A minibinder against an NEW3 domain-containing protein from Haloarcula

The target is the alpha-galactosidase NEW3 domain-containing protein from Haloarcula, of which the sequence shown may be a single domain.

Target sequence: MRTRRTVLALSAGALCLAGCGAPGGSNSGLTIEAADATAAPGETARIEVQASSIGVQTWQLADIPQSWQVTHENFEPQPTAVRESYPPELVWDPVADSVTGSLVVAVPDEASPGEYTLAVEAGTDTSDERVVSEATVTVEA

Starting binder sequence, 67 residues: DEVYFYREDDYYYLDFYVDGRLVMEAEYRRGYPPISIFYPYGAREEYRREFRRIKRLFRRLVREALQ

Predicted complex (target, then binder):
Amino acid sequence: MRTRRTVLALSAGALCLAGCGAPGGSNSGLTIEAADATAAPGETARIEVQASSIGVQTWQLADIPQSWQVTHENFEPQPTAVRESYPPELVWDPVADSVTGSLVVAVPDEASPGEYTLAVEAGTDTSDERVVSEATVTVEA
Amino acid sequence: DEVYFYREDDYYYLDFYVDGRLVMEAEYRRGYPPISIFYPYGAREEYRREFRRIKRLFRRLVREALQ
């Protein structure tokens, strides 16, 4: 029996939570939006994230080099759990009706000016459905 | 404190409990380079030293199991 013990130990699994996303005043479906951001080399870029009916959020660095640090801040409601993997994941169990927060990108001093993309992905705990929002980080001269 | 190390299929796991509550689970999938850790929100800051110690233990146990 292949186990999803990590999920079962902390969240009762995606299938057990299928009914937890009741739409009491939120969108009836899974959405995510990530806003573009701008920063100079040596500064941070703040990507504001807004999502609905979300059970898991992750991000892919795409054009952003792995040596640039990406962290998360001020997600409300707070995630119930974190998976530090590649890609990293924030987990809401049960599914959250509405979530806001920020991804913070540290732009190193030596970064070249230009546009860099980051993909923010979201899913629920009950289906293969995934939505993606791309955010552009513009590094100024 | 309790530590459980086990294998399921291609995965190795280590579960770390404090006072009967799961604090951290480490996971390694054979052939996929990074280990993954899973934890309740806030536990990493609360148990910072333990997280480091347990991650080192997990890496050692996996290395030994793969020999």
């Amino acid at each position: 029996m292949r186990t999803r013990r990590t999920v079962l130990a902390l969240s009762a699994g995606a299938l057990c939570l299928a009914g937890c996303g009741a739409p009491g005043g939120s969108n009836s479906g899974l959405t995510i939006e990530a806003a573009d951001a701008t920063a100079a080399p040596g500064e941070t870029a703040r990507i504001e994230v807004q999502a609905s009916s979300i059970g898991v959020q992750t991000w892919q660095l795409a054009d952003i080099p792995q040596s640039w640090q990406v962290t998360h801040e001020n997600f409300e409601p707070q995630p119930t759990a974190v998976r530090e993997s590649y890609p990293p994941e924030l987990v809401w169990d049960p599914v959250a009706d509405s979530v806001t927060g920020s991804l913070v990108v540290a732009v190193p001093d030596e970064a070249s000016p230009g546009e860099y993309t980051l993909a923010v992905e979201a899913g629920t705990d009950t289906s293969d459905e995934r939505v993606v929002s791309e955010a552009t980080v513009t590094v100024e001269a | 404190d309790e530590v459980y190390f086990y294998r399921e299929d291609d995965y190795y796991y280590l579960d770390f409990y404090v006072d009967g509550r799961l604090v951290m689970e480490a996971e390694y999938r054979r052939g996929y380079p990074p280990i993954s850790i899973f934890y309740p929100y806030g536990a990493r800051e609360e148990y910072r030293r333990e997280f480091r110690r347990i991650k080192r233990l997990f890496r050692r146990l996996v290395r030994e199991a793969l020999q």

The structures described here, and every effect on binding, were computed with a structure prediction model; nothing was measured.

Trial 1 made a single mutation, E8D. Glu8, on the binder's first strand, formed a salt bridge with the target's Arg2. Our model suggests that E8D does not affect recognition of the target, and the starting design remained the best design so far. In the new model the pose shifted and Asp8 paired with the target's Arg5 instead. The acid was kept, and either arginine can probably serve as its partner.

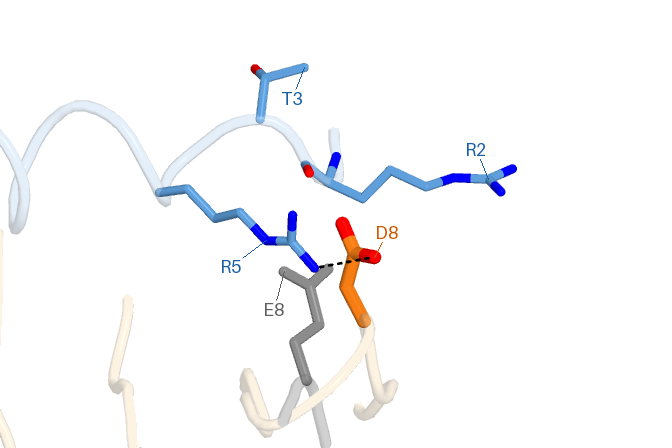
The E8D mutation near target residues Arg2, Thr3 and Arg5, with the old side chain in gray, the new one in orange and the target's residues in blue. Here and below, any dashes link polar atoms that lie close in one sampled model; the text goes by what most predictions agree on, which may be fewer bonds.

Trial 2 combined Y13H and Y41L. The binder's Tyr13, on strand 2, came only marginally near the target's Arg2. Tyr41, in a loop, did much more: its side chain lay against the target's Gln78, Pro79, Thr80 and Val82, while its backbone hydrogen-bonded with the backbone of Thr80. Per the model, Y13H with Y41L probably lowers affinity for the target, and by a large margin, so neither was kept. The predicted complex was too uncertain for new contacts to be read. Leucine lacks tyrosine's aromatic ring and hydroxyl, which may have mattered at position 41, but the trial does not separate the two mutations.

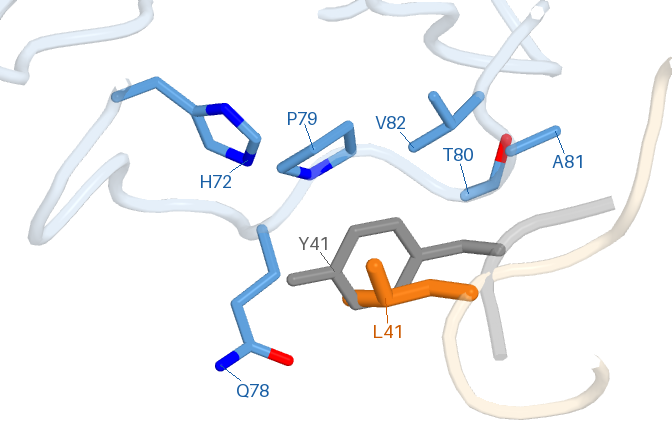
The Y41L mutation near target residues His72, Gln78, Pro79, Thr80, Ala81 and Val82.

Trial 3 combined E25K, I37R and F38L. Glu25, on the binder's strand 3, had no lasting contact with the target. On strand 4, Ile37 shared a backbone hydrogen bond with the target's Glu84 and rested its side chain against the same residue, while Phe38 covered the target's Ala81 and Arg83. Predicted consequence of E25K, I37R and F38L: severely weakened binding. The best design so far was unchanged. No reliable arrangement emerged, so the new side chains cannot be assigned contacts. Losing the aromatic ring beside Arg83 is one plausible cause among three changes.

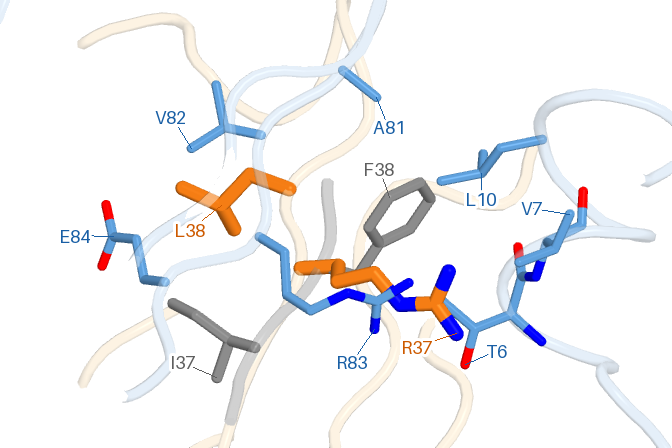
The I37R and F38L mutations, laid onto the earlier design's pose, near target residues including Ala81, Val82, Arg83 and Glu84.

Trial 4 tested Y11H alone. Tyr11, on the binder's second strand, only grazed the target's Arg2. Our model suggests that Y11H does not affect recognition of the target; the mutation was not carried forward. His11 had no lasting contact, the pose shifted, and the binder's Glu27 gained a salt bridge with the target's Arg83. The tyrosine had contributed little contact, so there was probably little to lose.

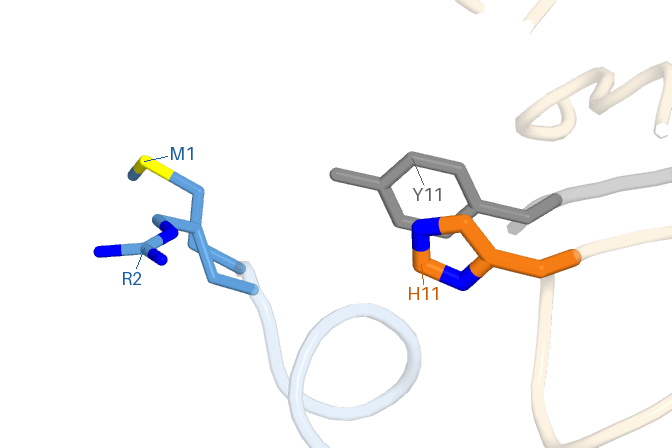
The Y11H mutation near target residues Met1 and Arg2.

Trial 5 returned to position 8 with E8G, which removed the side chain that had paired with the target's Arg2. Per the model, E8G probably does not alter affinity for the target, and the best design so far stood. Gly8 made no lasting contact. The pose shifted: the binder's Lys55 gained a salt bridge with the target's Glu84, while Phe38 no longer covered Arg83, Tyr39 lost its hydrogen bond to Glu84, and Arg44 lost its packing against Glu84. Gains and losses may roughly have cancelled.

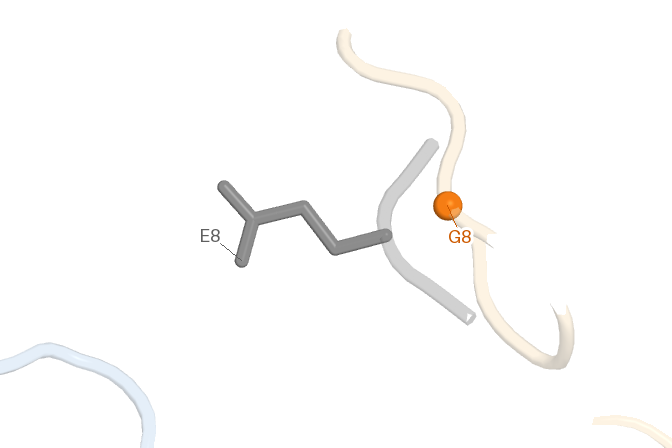
The E8G mutation, with the old binder laid onto the new pose; no target residue is close enough to be drawn.

Trial 6 tested I37M. As before, Ile37 paired with the target's Glu84 through its backbone and touched it with its side chain. Predicted consequence of I37M: strengthened binding. The mutation was carried forward into a new best design so far. Met37 kept both contacts while the pose shifted. The listed contacts do not explain the gain, though methionine's longer, more flexible side chain may have fitted better beside Glu84.

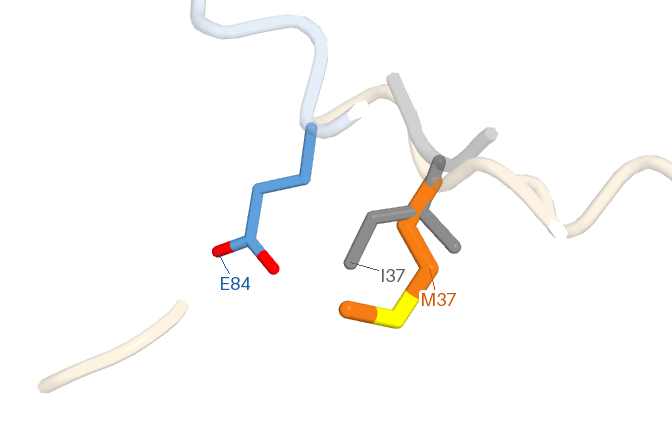
The I37M mutation near the target's Glu84.

Trial 7 combined Y13V, E27R and F38R. In the updated design, Tyr13 had no lasting contact and Glu27 merely approached the target's Met1, while Phe38 still lay over Ala81 and Arg83. Our model suggests that Y13V, E27R and F38R together hinder recognition of the target, so all three were dropped. Val13 and Arg27 found no lasting partner. Arg38 formed a salt bridge with the target's Asp125 but also sat near Arg83, and the binder's Ser36 lost its contact with the target's Ser85 as the pose shifted. Repulsion between the two arginines may have outweighed the new salt bridge, although the other mutations could have contributed.

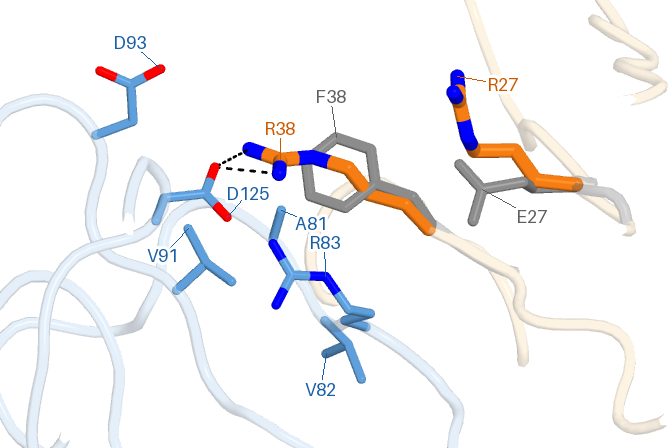
The E27R and F38R mutations, with the old binder laid onto the new pose, near target residues including Ala81, Arg83, Asp93 and Asp125.

Trial 8 combined M24F and F38Y. Met24, on the binder's third strand, had no lasting contact with the target; Phe38 covered Ala81 and Arg83. Per the model, M24F with F38Y probably boosts affinity for the target, and both mutations entered the best design so far. Tyr38 kept the contacts of Phe38, and Phe24 made none. Met37 lost its side-chain packing against the target's Glu84 but kept the backbone hydrogen bond. The contacts do not account for the improvement, nor show which mutation produced it.

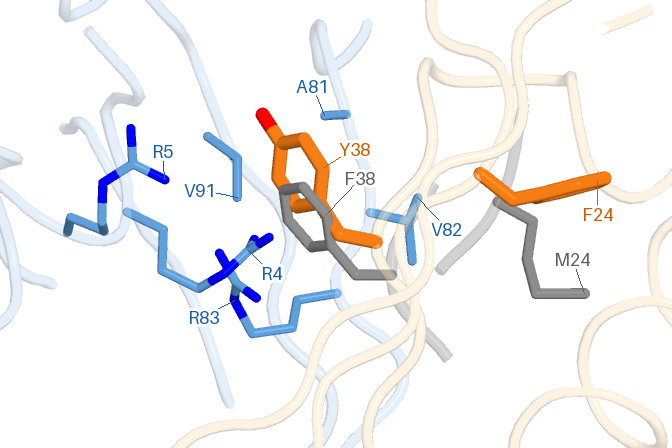
The M24F and F38Y mutations near target residues including Arg4, Arg5, Ala81 and Arg83.

Trial 9 tested F51L. Phe51, on the binder's helix, came only slightly into contact with the target's Glu84. Predicted consequence of F51L: severely weakened binding. Phe51 was retained. The model settled on no dependable complex, so Leu51 has no contacts to report. Such a large effect is not explained by the slight contact Phe51 had made, but it does suggest that losing the aromatic ring here is costly.

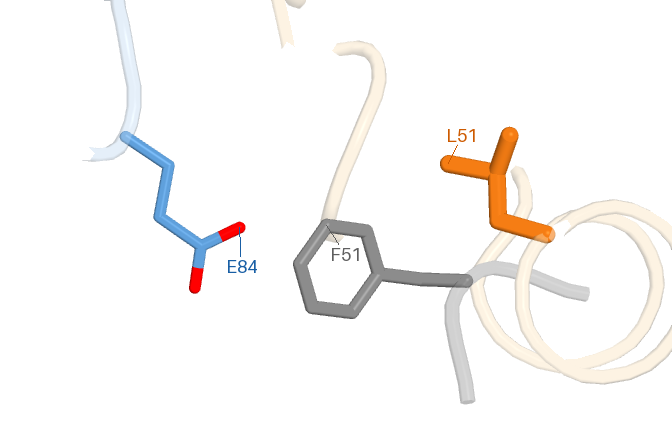
The F51L mutation near the target's Glu84.

Trial 10 combined Y6F and L22Y. Tyr6, on the binder's first strand, lay against the target's Arg2; Leu22, on strand 3, had no lasting contact. Our model suggests that Y6F and L22Y together hinder recognition of the target, and neither was kept. Phe6 lost the contact with Arg2, and Tyr22 made none. The missing hydroxyl at position 6 may be to blame, but L22Y was not tested separately.

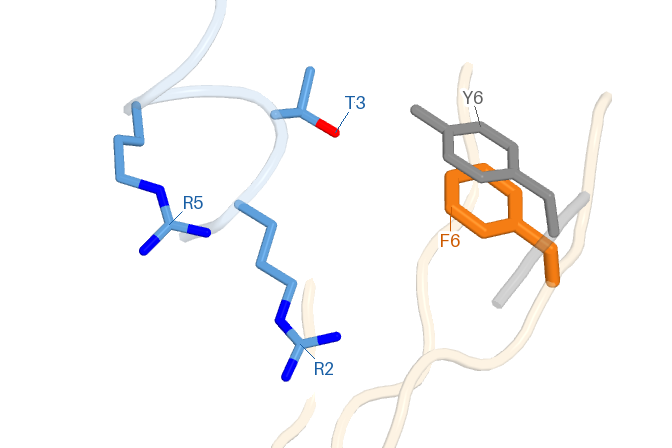
The Y6F mutation near target residues Arg2, Thr3 and Arg5.

Trial 11 tested E8F. In the best design so far, Glu8 no longer had a lasting contact with the target. Per the model, E8F probably does not alter affinity for the target, and Glu8 stayed. Phe8 made no lasting contact either, which fits a position that contributes little directly.

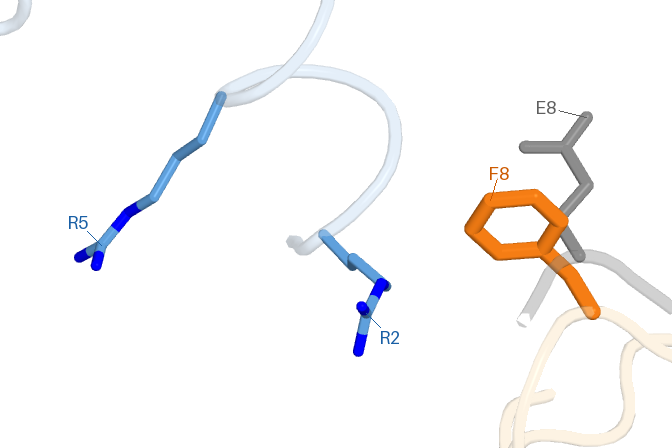
The E8F mutation near target residues Arg2 and Arg5.

Trial 12 tested Y38I, replacing the tyrosine that covered the target's Ala81 and Arg83. Predicted consequence of Y38I: weakened binding. Tyr38 was kept. In a shifted pose, Ile38 touched Thr6 and Arg83 of the target but no longer Ala81, and the binder's Tyr6 gained a hydrogen bond to Arg5. An aliphatic side chain cannot offer arginine the aromatic surface that tyrosine does, which may explain the loss.

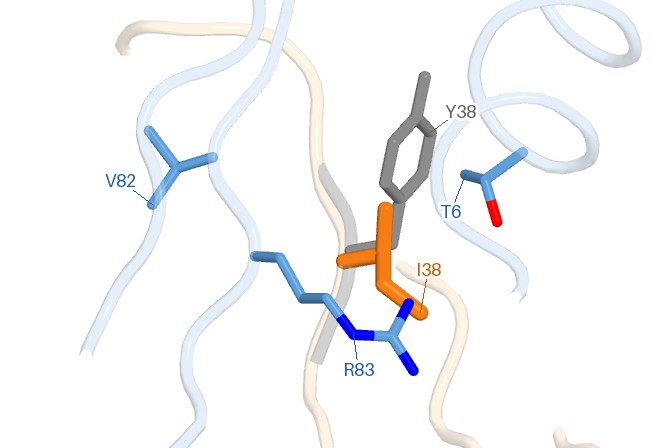
The Y38I mutation, with the old binder laid onto the new pose, near target residues Thr6, Val82 and Arg83.

Trial 13 combined E8Y, Y11F and Y13V. None of the three original residues had a lasting contact with the target. Our model suggests that E8Y, Y11F and Y13V together do not affect recognition of the target; the best design so far was left as it was. The pose shifted, yet none of the replacements gained a lasting contact, consistent with the small effect.

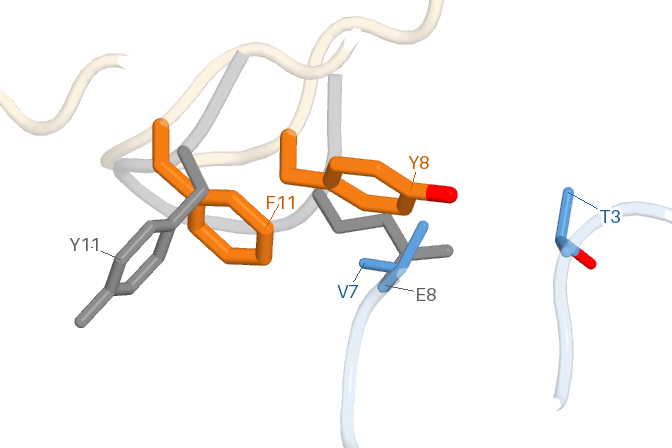
The E8Y and Y11F mutations, with the old binder laid onto the new pose, near target residues Thr3 and Val7.

Trial 14 combined E25N, E27Y and P40F. On the binder's third strand, Glu25 now formed a salt bridge with the target's Arg2, and Glu27 one with Arg4. Pro40 only skirted Thr80 and Ala81. Per the model, E25N, E27Y and P40F together probably lower affinity for the target, and greatly; all were discarded. The new contacts could not be read with confidence. Removing two negative charges that faced arginines is a likely cause, though P40F cannot be excluded.

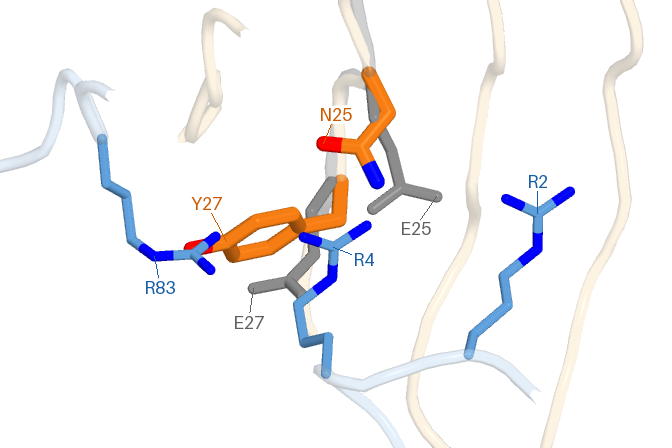
The E25N and E27Y mutations, laid onto the earlier design's pose, near target residues Arg2, Arg4 and Arg83.

Trial 15 combined Y6D, M37I and Y39N. Tyr6 lay against the target's Arg2, and Met37 held its backbone hydrogen bond with Glu84. Tyr39, on strand 4, paired with the backbone of Val82, packed against Val82 and Glu84, and hydrogen-bonded to Glu84 through its side chain. Predicted consequence of Y6D, M37I and Y39N: severely weakened binding. None was adopted. No trustworthy pose was obtained. Asparagine is smaller than tyrosine and has no ring to cover Val82, a plausible but unisolated reason.

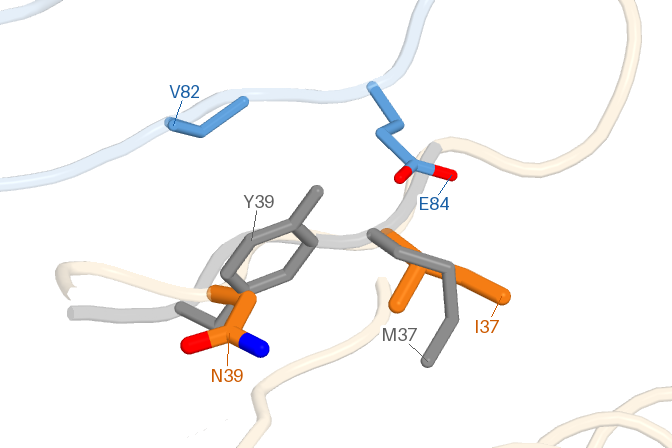
The M37I and Y39N mutations, laid onto the earlier design's pose, near target residues Val82 and Glu84.

Trial 16 combined V3E, Y11W and F51Y. Val3 and Tyr11 had no lasting contact with the target, and Phe51 only brushed Glu84. Our model suggests that V3E, Y11W and F51Y together enhance recognition of the target, and all three were carried forward. Trp11 now lay against the target's Arg5, and Tyr51 both packed against Glu84 and hydrogen-bonded to it; Glu3 made no lasting contact. The larger aromatic surface and added hydroxyl probably helped, but their shares are unknown.

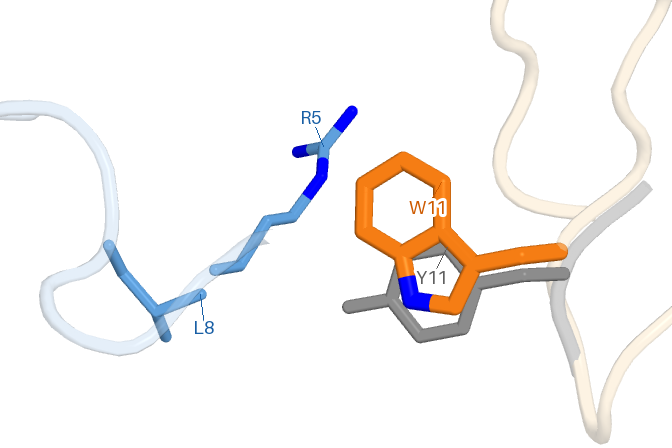
The Y11W mutation near target residues Arg5 and Leu8.

The design from trial 16 was the overall best, and was predicted to bind far better than the starting one. It carries V3E, Y11W, M24F, I37M, F38Y and F51Y.

Final binder sequence: DEEYFYREDDWYYLDFYVDGRLVFEAEYRRGYPPISMYYPYGAREEYRREYRRIKRLFRRLVREALQ

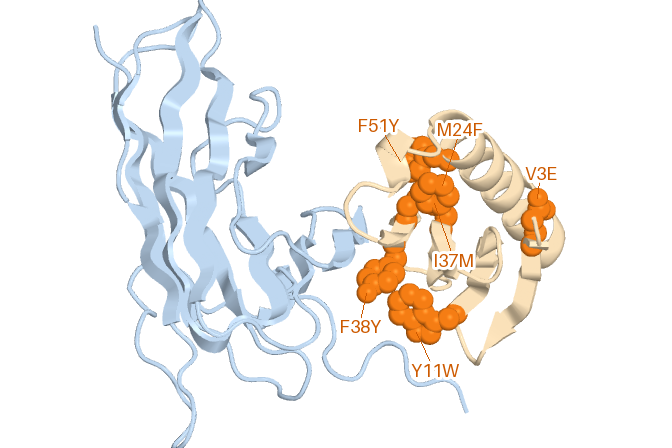
The whole final complex, with the target in pale blue, the binder in pale orange and the side chains that differ from the start as orange spheres.

The predictions favor a binder that answers two features of this target. The first is its arginines. In the final model, the binder's Asp15 and Glu25 pair with Arg2, Glu25 also with Arg4, and Glu27 with Arg83. Acids suit positions 25 and 27, although their replacements were tested only in combinations. Aromatic residues also suit this surface: Trp11 lies on Arg5, and Tyr38 covers Arg83 and Ala81. At position 38, isoleucine alone was predicted to be worse, and leucine and arginine appeared only in losing combinations. Position 8 tolerated aspartate, glycine and phenylalanine, so its acid seems dispensable.

The second feature is the edge from Gln78 to Ser85. Backbone hydrogen bonds from binder residues 37, 39 and 41 line up with it, and Tyr39 and Tyr41 add broad side-chain contact; both are best kept, though their replacements were never tested alone. Methionine was favored over isoleucine at 37. At 51 an aromatic residue appears important, with tyrosine able to reach Glu84, which Arg44 also engages through a salt bridge. What to avoid is a positive charge facing Arg83, the loss of acids opposite the arginines, and small or aliphatic replacements for the contacting aromatics.